User: A lysine near the end of the target's last helix sits among several of this antibody's side chains. The target is a four helix bundle protein from Roseibacillus, possibly just one domain of it.

Target sequence: MAKGTQYELQERTYQFAVSVRRVLSEEDLPPVCWEDSKQLLRSSGSVGANYIEANDSLSQRDKIYRMRVARKEASESRHWARLLSQTLPASLRDEMATIEDEADQLARILTTIVKKLPPAE

Starting antibody Fv: VH: EVKLQESGPSLVKPSQTLSLTCSVTGDSVTSGIWSWIRQFPGNRLEYMGFVFLQGLTFYNPSLKSRISITRDTSKNQYYLDLNSVTTEDTAVYYCANDLSFYWGQGTTVTVSS VL: DIELTQSPATLSVTPGNSVSISCRASQSLEDDNGFQWLFWYQQKSHESPRLLIKYADKLASGIPSRFSGSGSGTDFTLSINSVETEDLAVYFCQQQESSPSTFGGGTKLEIK

Predicted complex (target, then binder):
């Protein structure tokens, strides 16, 4: 991931989702992790999907809504990654902590964007 | 490597329009939040406004309708226009990105008769 | 507009000692997610500001670990542990909780 570049935020959200899938597929997971992993897979993919939808929106109202959803999904991804950091096999915990940190950074970036969007109307 | 570089006149007469260009390399002005910030003599910093996404803008109410921020995606540049300047607009003008926190070098603009 | 009040305005220190700079906001900089929208910059003479600390307590990339940030809500602190001569600069806080973004008045760090 390029250092802090904003040119590739869409690509950054894509690579975030890829990293989640890579880590969760490295080895068999204990049953306690199964539901949390499913949730992280869904939420991590949704960050970029909603960011793309926001960029393609034809109205200010839809753009704000989709950007807020992208932020929510990044925050939710942080939550699931934080839970998994406590329950994954020790061999995966450092990688999951990296995912948690990236989700946190994406949530902050997306919140900055939402804060700066003009109100609908 | 991301670089931002301000350019424009260093001297502007009162009542004229101050026009500055920010040239961006290593990133695209179509992505991100691209701002103008100025620093007055005595170090006080003032956030002037930004442009982002498909040309959406925000302007600091302190500048009211005097300010315009635009961009040219084909040149990968964005611009500041500040109308009806006075000596109080003498400052160092910076372009910056609010998401990556890169700042330009700054350009000094003096408003004087 | 959220006002940011920095103190002290000027600070003089012998290299090797530690310092703290305060930034107080007129309104909370904490959002609904618990994020603190306070940033710290260093500006050396004839240079543009350089980001030191993001979100109150996260060290920016490439910044030495002797810099740290703390605080929440309305009260924030930049700490420089074991000051070096290269740290001669003016330090600013910035808030991004409310538009327009605003800056503190700056703290000048002088080296004895």
């Amino acid at each position: 991931m390029a250092k802090g570049t904003q040119y590739e935020l869409q690509e950054r959200t894509y690579q975030f989702a890829v990293s989640v899938r890579r880590v969760l597929s490295e080895e068999d997971l204990p049953p306690v992790c199964w539901e949390d992993s499913k949730q992280l897979l869904r939420s991590s993919g949704s960050v970029g999907a909603n960011y793309i939808e926001a960029n393609d929106s034809l109205s200010q109202r839809d753009k704000i809504y989709r950007m807020r959803v992208a932020r929510k999904e990044a925050s939710e991804s942080r939550h699931w990654a934080r839970l998994l950091s406590q329950t994954l096999p020790a061999s995966l915990r450092d990688e999951m902590a990296t995912i948690e940190d990236e989700a946190d950074q994406l949530a902050r970036i997306l919140t900055t964007i939402v804060k700066k969007l003009p109100p609908a109307e | 490597e991301v670089k931002l570089q301000e350019s424009g006149p260093s001297l502007v007469k009162p009542s004229q329009t101050l026009s500055l260009t920010c040239s961006v390399t290593g990133d695209s002005v179509t992505s991100g939040i691209w701002s103008w910030i100025r620093q007055f003599p005595g170090n006080r910093l003032e956030y002037m406004g930004f442009v982002f996404l498909q040309g959406l803008t925000f302007y600091n109410p302190s500048l009211k309708s005097r300010i315009s921020i635009t961009r040219d995606t084909s040149k990968n540049q964005y611009y500041l226009d500040l109308n009806s300047v006075t000596t109080e607009d003498t400052a160092v003008y910076y372009c910056a990105n609010d998401l990556s926190f890169y700042w330009g070098q700054g350009t000094t603009v003096t408003v004087s008769s | 507009d959220i006002e940011l009040t920095q103190s002290p305005a000027t600070l003089s220190v012998t290299p090797g000692n530690s310092v703290s700079i305060s930034c107080r906001a007129s309104q909370s900089l904490e959002d609904d997610n618990g994020f603190q929208w306070l940033f710290w910059y260093q500006q050396k003479s004839h240079e543009s500001p350089r980001l030191l600390i993001k979100y109150a307590d996260k060290l920016a990339s490439g910044i030495p670990s002797r810099f740290s940030g703390s605080g929440s809500g309305t009260d924030f602190t930049l700490s420089i542990n074991s000051v070096e001569t290269e740290d001669l600069a003016v330090y600013f806080c910035q808030q991004q909780e409310s538009s327009p973004s605003t800056f503190g008045g700056g703290t000048k760090l002088e080296i004895k």

How does the antibody meet that lysine?

Expert: The structures and outcomes here are all computed, and only experiments could confirm them. Numbering is sequential along each chain; H: and L: mark the heavy and light chains, and target residues have no prefix.

The lysine, Lys116, forms a salt bridge with H:Asp98 and lies against H:Ile33, H:Phe50 and H:Phe52. Heavy-chain side chains also cover Ile113 and Leu117, while the light chain faces Arg108, Thr111, Thr112 and Lys115.

User: What happens with H:G55D + L:W37E, in CDR-H2 and CDR-L1?

Expert: The pair ranks far better and becomes the working design. L:Trp37 lay across Thr111, Thr112 and Lys115, whereas the glutamate concentrates on Thr112 and hydrogen-bonds to it. Position H:55 has no steady contact before or after, though nearby H:Phe52 gains Met67 and H:Leu53 gains Ala54 and Asn55. An acid plausibly suits this polar, positively charged helix face, but the two substitutions cannot be credited separately.

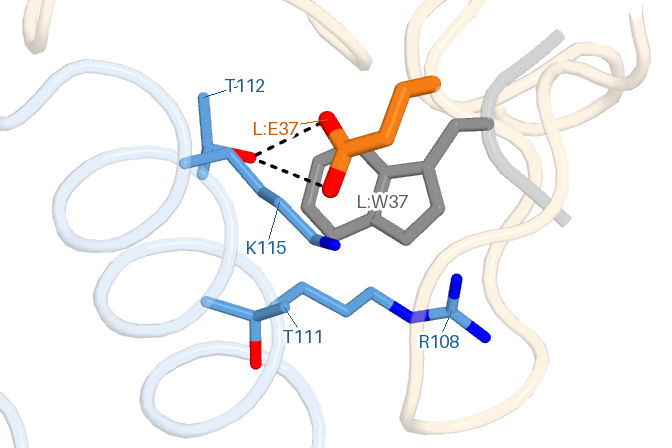
L:W37E beside Arg108, Thr111, Thr112 and Lys115, with the old side chain gray, the new one orange and the target's residues blue. Here and below, any dashes link polar atoms that lie close in one sampled model; a bond that most other predictions lack is treated as absent in the text.

User: And H:I33M, in CDR-H1?

Expert: Predicted binding is stronger, so the methionine is carried forward. It touches Ile113 and Lys116, just as isoleucine did. Elsewhere, H:Phe50 reaches Leu117 and H:Asp55 forms a salt bridge with Lys63. The flexible, unbranched side chain may let its neighbors settle more closely.

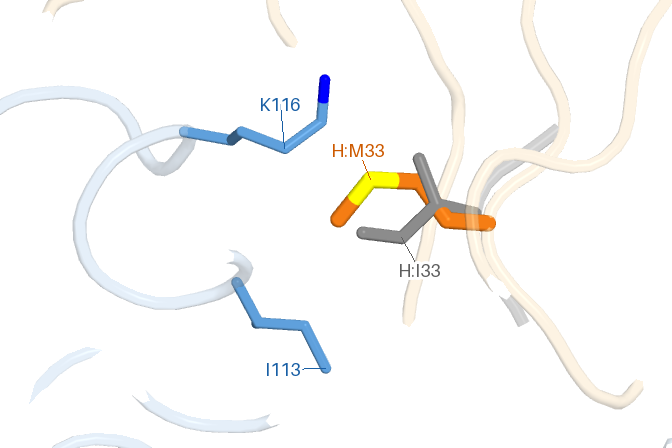
H:I33M with the target's Ile113 and Lys116.

User: What about H:F58E + L:F35Q, in CDR-H2 and CDR-L1?

Expert: This step ranks worse, and the working design stays as it is. H:Phe58 only grazed Lys116 and Pro118, and the glutamate rests against Pro118. L:Phe35 covered Ala107, Arg108 and Thr111; glutamine keeps only Arg108, hydrogen-bonding to its side chain and backbone. Meanwhile, L:Tyr55 loses its hold on Arg108. The new bonds may not repay what is lost, but either substitution could be responsible.

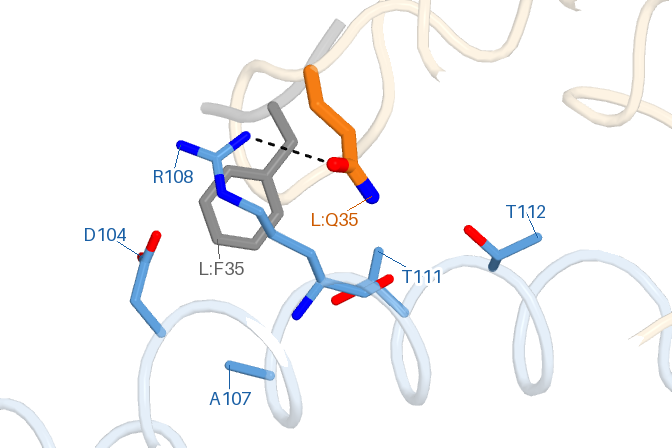
L:F35Q near Ala107, Arg108 and Thr111.

User: How does L:Q96D fare, in CDR-L3?

Expert: It is predicted to be harmless, with no real gain, and is not kept. Both side chains touch Thr112 and Lys116, and a hydrogen bond to the lysine becomes a salt bridge. Lys116 already pairs with H:Asp98, so another acid may add little.

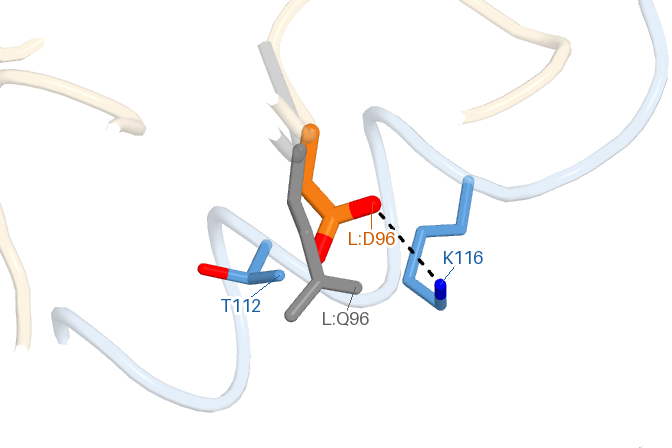
L:Q96D with Thr112 and Lys116.

User: What does H:T57I do in CDR-H2?

Expert: It is computed to be unfavorable and is dropped. Threonine and isoleucine both merely brush Pro118, so direct contacts do not explain the result. However, H:Leu53 loses Lys63 and Met67, including its backbone hydrogen bond to the lysine. The threonine may help shape the loop.

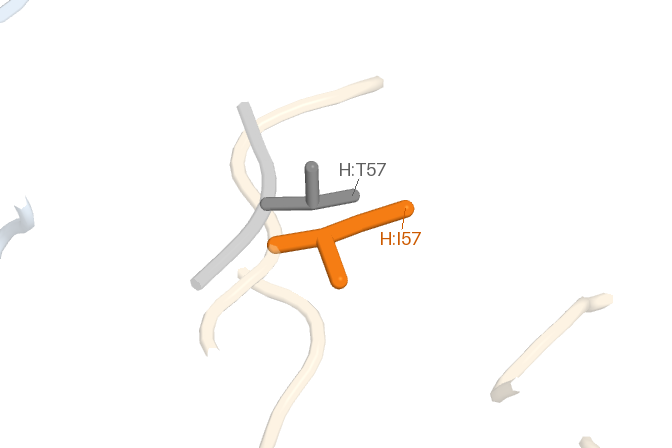
H:T57I, with no target residue close enough to be drawn.

User: What comes of H:L53D + L:E37T, in CDR-H2 and CDR-L1?

Expert: Predicted binding is far weaker, and neither is retained. H:Leu53 nestled among Tyr51, Ala54, Asn55, Lys63 and Met67, while aspartate just skims Asn55. A short, charged group is probably a poor match for that partly nonpolar patch. At L:37, threonine gives up the glutamate's hydrogen bond to Thr112 and finds no steady partner. The salt bridge from H:Asp55 to Lys63 also disappears. Both positions lose contacts, so their shares of the penalty are unknown.

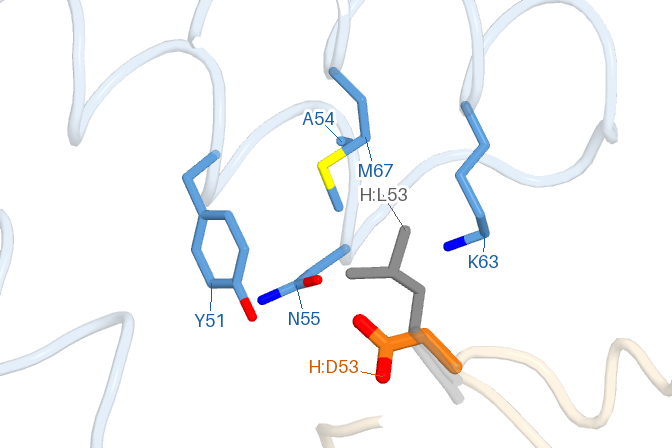
H:L53D with Tyr51, Ala54, Asn55, Lys63 and Met67.

User: And H:L56D + H:F58W, both in CDR-H2?

Expert: Together they rank far worse, leaving the working design unchanged. H:Leu56 lay against Lys63 and Pro118. Aspartate keeps Pro118, forms a salt bridge with Lys63 and hydrogen-bonds to Gln60, while tryptophan at H:58 has no lasting contact. Elsewhere, H:Met33 loses Ile113, H:Phe50 loses Leu117 and H:Leu53 loses Ala54. This suggests that the new polar bonds cannot offset looser hydrophobic packing, whichever substitution causes it.

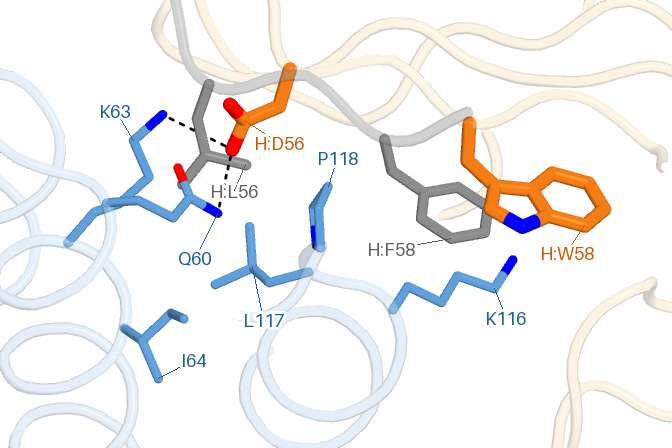
H:L56D + H:F58W near Gln60, Lys63, Ile64, Lys116, Leu117 and Pro118.

User: What about L:N33Q, in CDR-L1?

Expert: The ranking hardly moves, so asparagine stays. It hydrogen-bonded to Thr111; the longer glutamine still touches Thr111 but reaches Arg71 and bonds to Ser75. L:Asp32 switches its salt bridge from Lys115 to Arg71. This looks like an even exchange of partners.

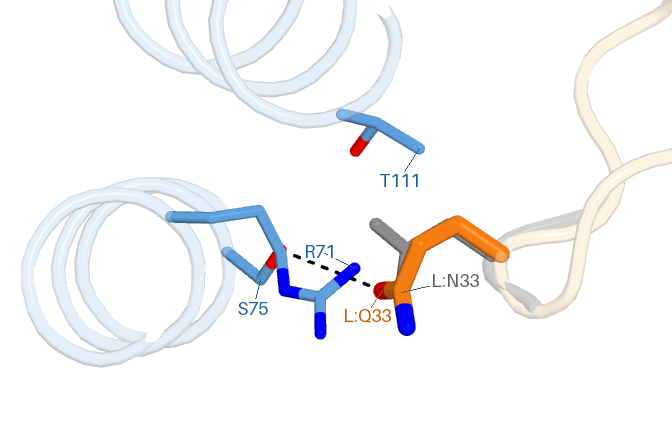
L:N33Q with Arg71, Ser75 and Thr111.

User: How about H:F58G + L:S99E, in CDR-H2 and CDR-L3?

Expert: The combination is computed to be very unfavorable and is set aside. L:Ser99 hydrogen-bonded to the backbone of Lys115 and Lys116, and glutamate trades those bonds for a salt bridge with Lys116. Glycine removes the slight contacts of H:Phe58. H:Leu53 also loses Met67 and its bond to Lys63, and L:Asp32 loses Lys115. The cost may lie in the lost backbone bonds, a more flexible CDR-H2, or both.

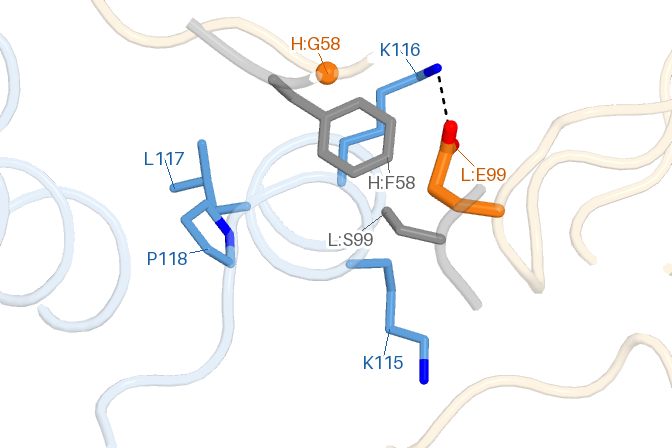
L:S99E + H:F58G near Lys115, Lys116, Leu117 and Pro118.

User: What is the result of H:S31A + H:L53I, in CDR-H1 and CDR-H2?

Expert: They rank far worse and are discarded. H:Ser31 touched Glu8, and H:Leu53 filled the patch around Tyr51 and Met67. The variant's placement on the target is too uncertain for new contacts to be described. Isoleucine branches closer to the backbone and might fit that patch badly, but the missing serine hydroxyl could matter too.

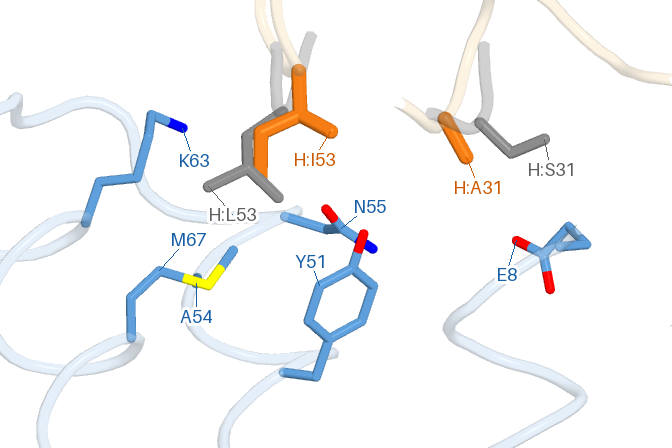
H:L53I + H:S31A near Glu8, Tyr51, Ala54, Asn55, Lys63 and Met67.

User: And L:F35D alone, in CDR-L1?

Expert: This substitution is predicted to be helpful and joins the working design. Aspartate gives up the ring's contacts with Ala107 and Thr111 but forms a salt bridge with Arg108. L:Asn33 moves its hydrogen bond from Thr111 to Arg78, and H:Met33 slips off Ile113. Charge pairing is a likely reason for the gain, particularly as the binder's positive L:Lys58 starts out close to Arg108. The earlier glutamine offered no charge, though its accompanying substitution clouds the comparison.

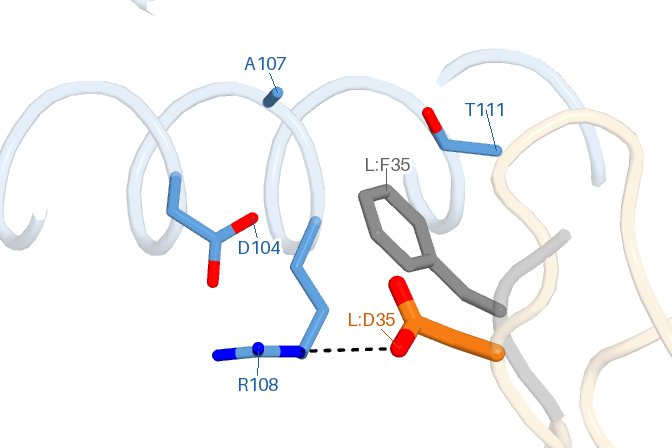
L:F35D near Asp104, Ala107, Arg108 and Thr111.

User: What does H:D27K do in CDR-H1?

Expert: Predicted binding is about the same, and it is not adopted. Aspartate had only glancing contact with Gly4 and Glu8, whereas lysine forms a salt bridge with Glu8. At the edge of the interface, competition from water may leave that pair worth little.

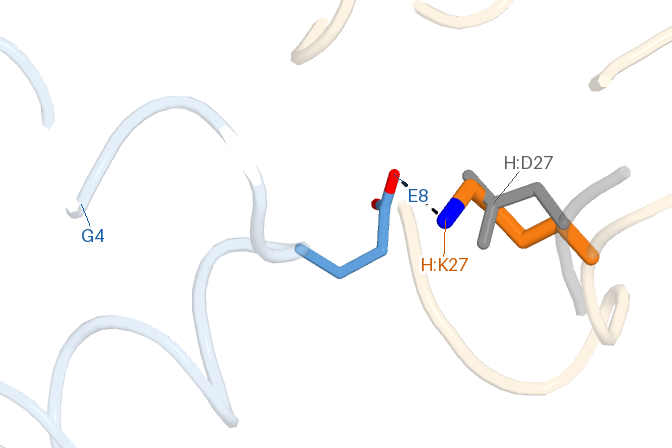
H:D27K with Gly4 and Glu8.

User: What about H:Q54F + H:T57D, both in CDR-H2?

Expert: They are predicted to be harmful, so the working design stands. H:Gln54 rested against Asn55, but phenylalanine only grazes Asn55 and Lys63. Aspartate at H:57 remains as marginal to Gln60 and Pro118 as threonine was. H:Leu53 loses its backbone bond to Lys63, as it did with H:T57I. That fits a structural role for the threonine, although the phenylalanine may contribute.

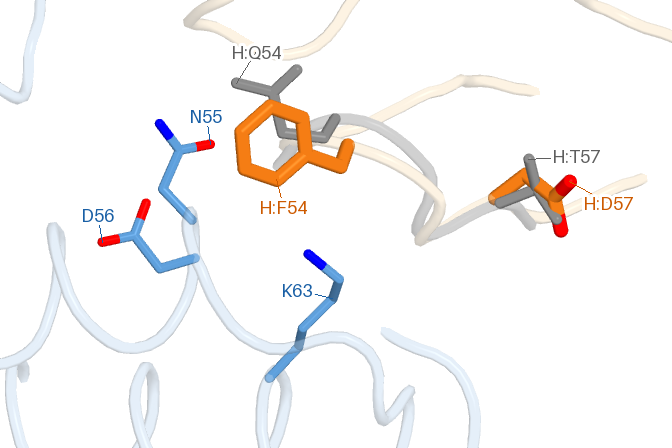
H:Q54F + H:T57D near Asn55, Asp56 and Lys63.

User: And H:L99V, in CDR-H3?

Expert: It ranks about level, and leucine is retained. Leucine touched Leu9 and Ile113, while the shorter valine keeps only Ile113. Other contacts come and go, with H:Ser31 gaining a backbone bond to Tyr51 and H:Asp55 losing one to Gln60. The position seems to tolerate a smaller hydrophobic side chain.

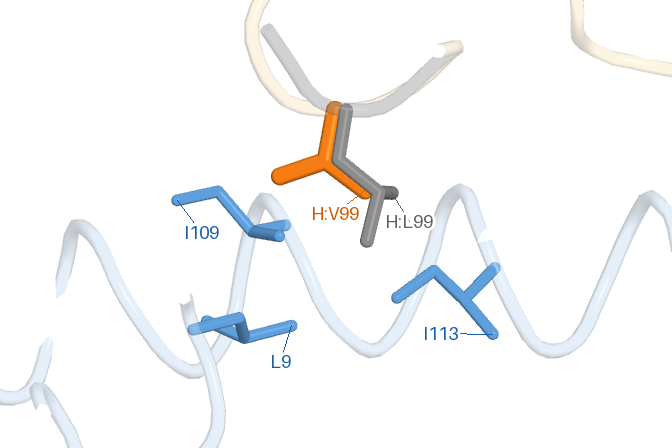
H:L99V near Leu9, Ile109 and Ile113.

User: Which design comes out best overall?

Expert: The one carrying H:I33M + H:G55D + L:F35D + L:W37E. It ranks far better than the start, and its interface is predicted with confidence.

Final sequence: VH: EVKLQESGPSLVKPSQTLSLTCSVTGDSVTSGMWSWIRQFPGNRLEYMGFVFLQDLTFYNPSLKSRISITRDTSKNQYYLDLNSVTTEDTAVYYCANDLSFYWGQGTTVTVSS VL: DIELTQSPATLSVTPGNSVSISCRASQSLEDDNGDQELFWYQQKSHESPRLLIKYADKLASGIPSRFSGSGSGTDFTLSINSVETEDLAVYFCQQQESSPSTFGGGTKLEIK

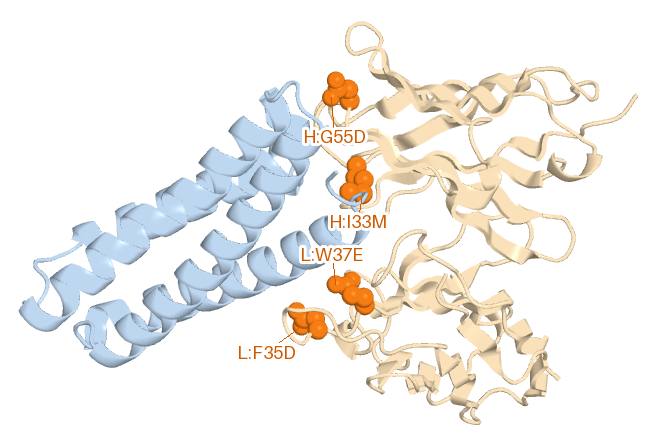
The final complex, with the target pale blue, the binder pale orange and side chains that differ from the start as orange spheres.

User: So what does this target want from a binder?

Expert: The predictions favor acids along the basic, polar face of the last helix: L:Asp35 for Arg108, L:Glu37 for Thr112, L:Asp32 and L:Glu97 for Lys115, and H:Asp98 for Lys116. H:Asp55 does the same for Lys63 on another helix. Only L:Asp35 is tested in isolation.

They also favor hydrophobic side chains beside those charges: H:Met33 and H:Phe50 against Lys116, H:Phe52 against Ile113 and Leu117, H:Leu53 at Tyr51 and Met67, and leucine or valine at H:99.

Replacing H:Thr57 is best avoided. So, more tentatively, is replacing H:Leu53, H:Leu56, H:Phe58 or L:Ser99, which change only in paired steps. Extra salt bridges to Lys116 or Glu8 bring no predicted gain, and new polar bonds are disfavored when the packing of CDR-H2 loosens along with them.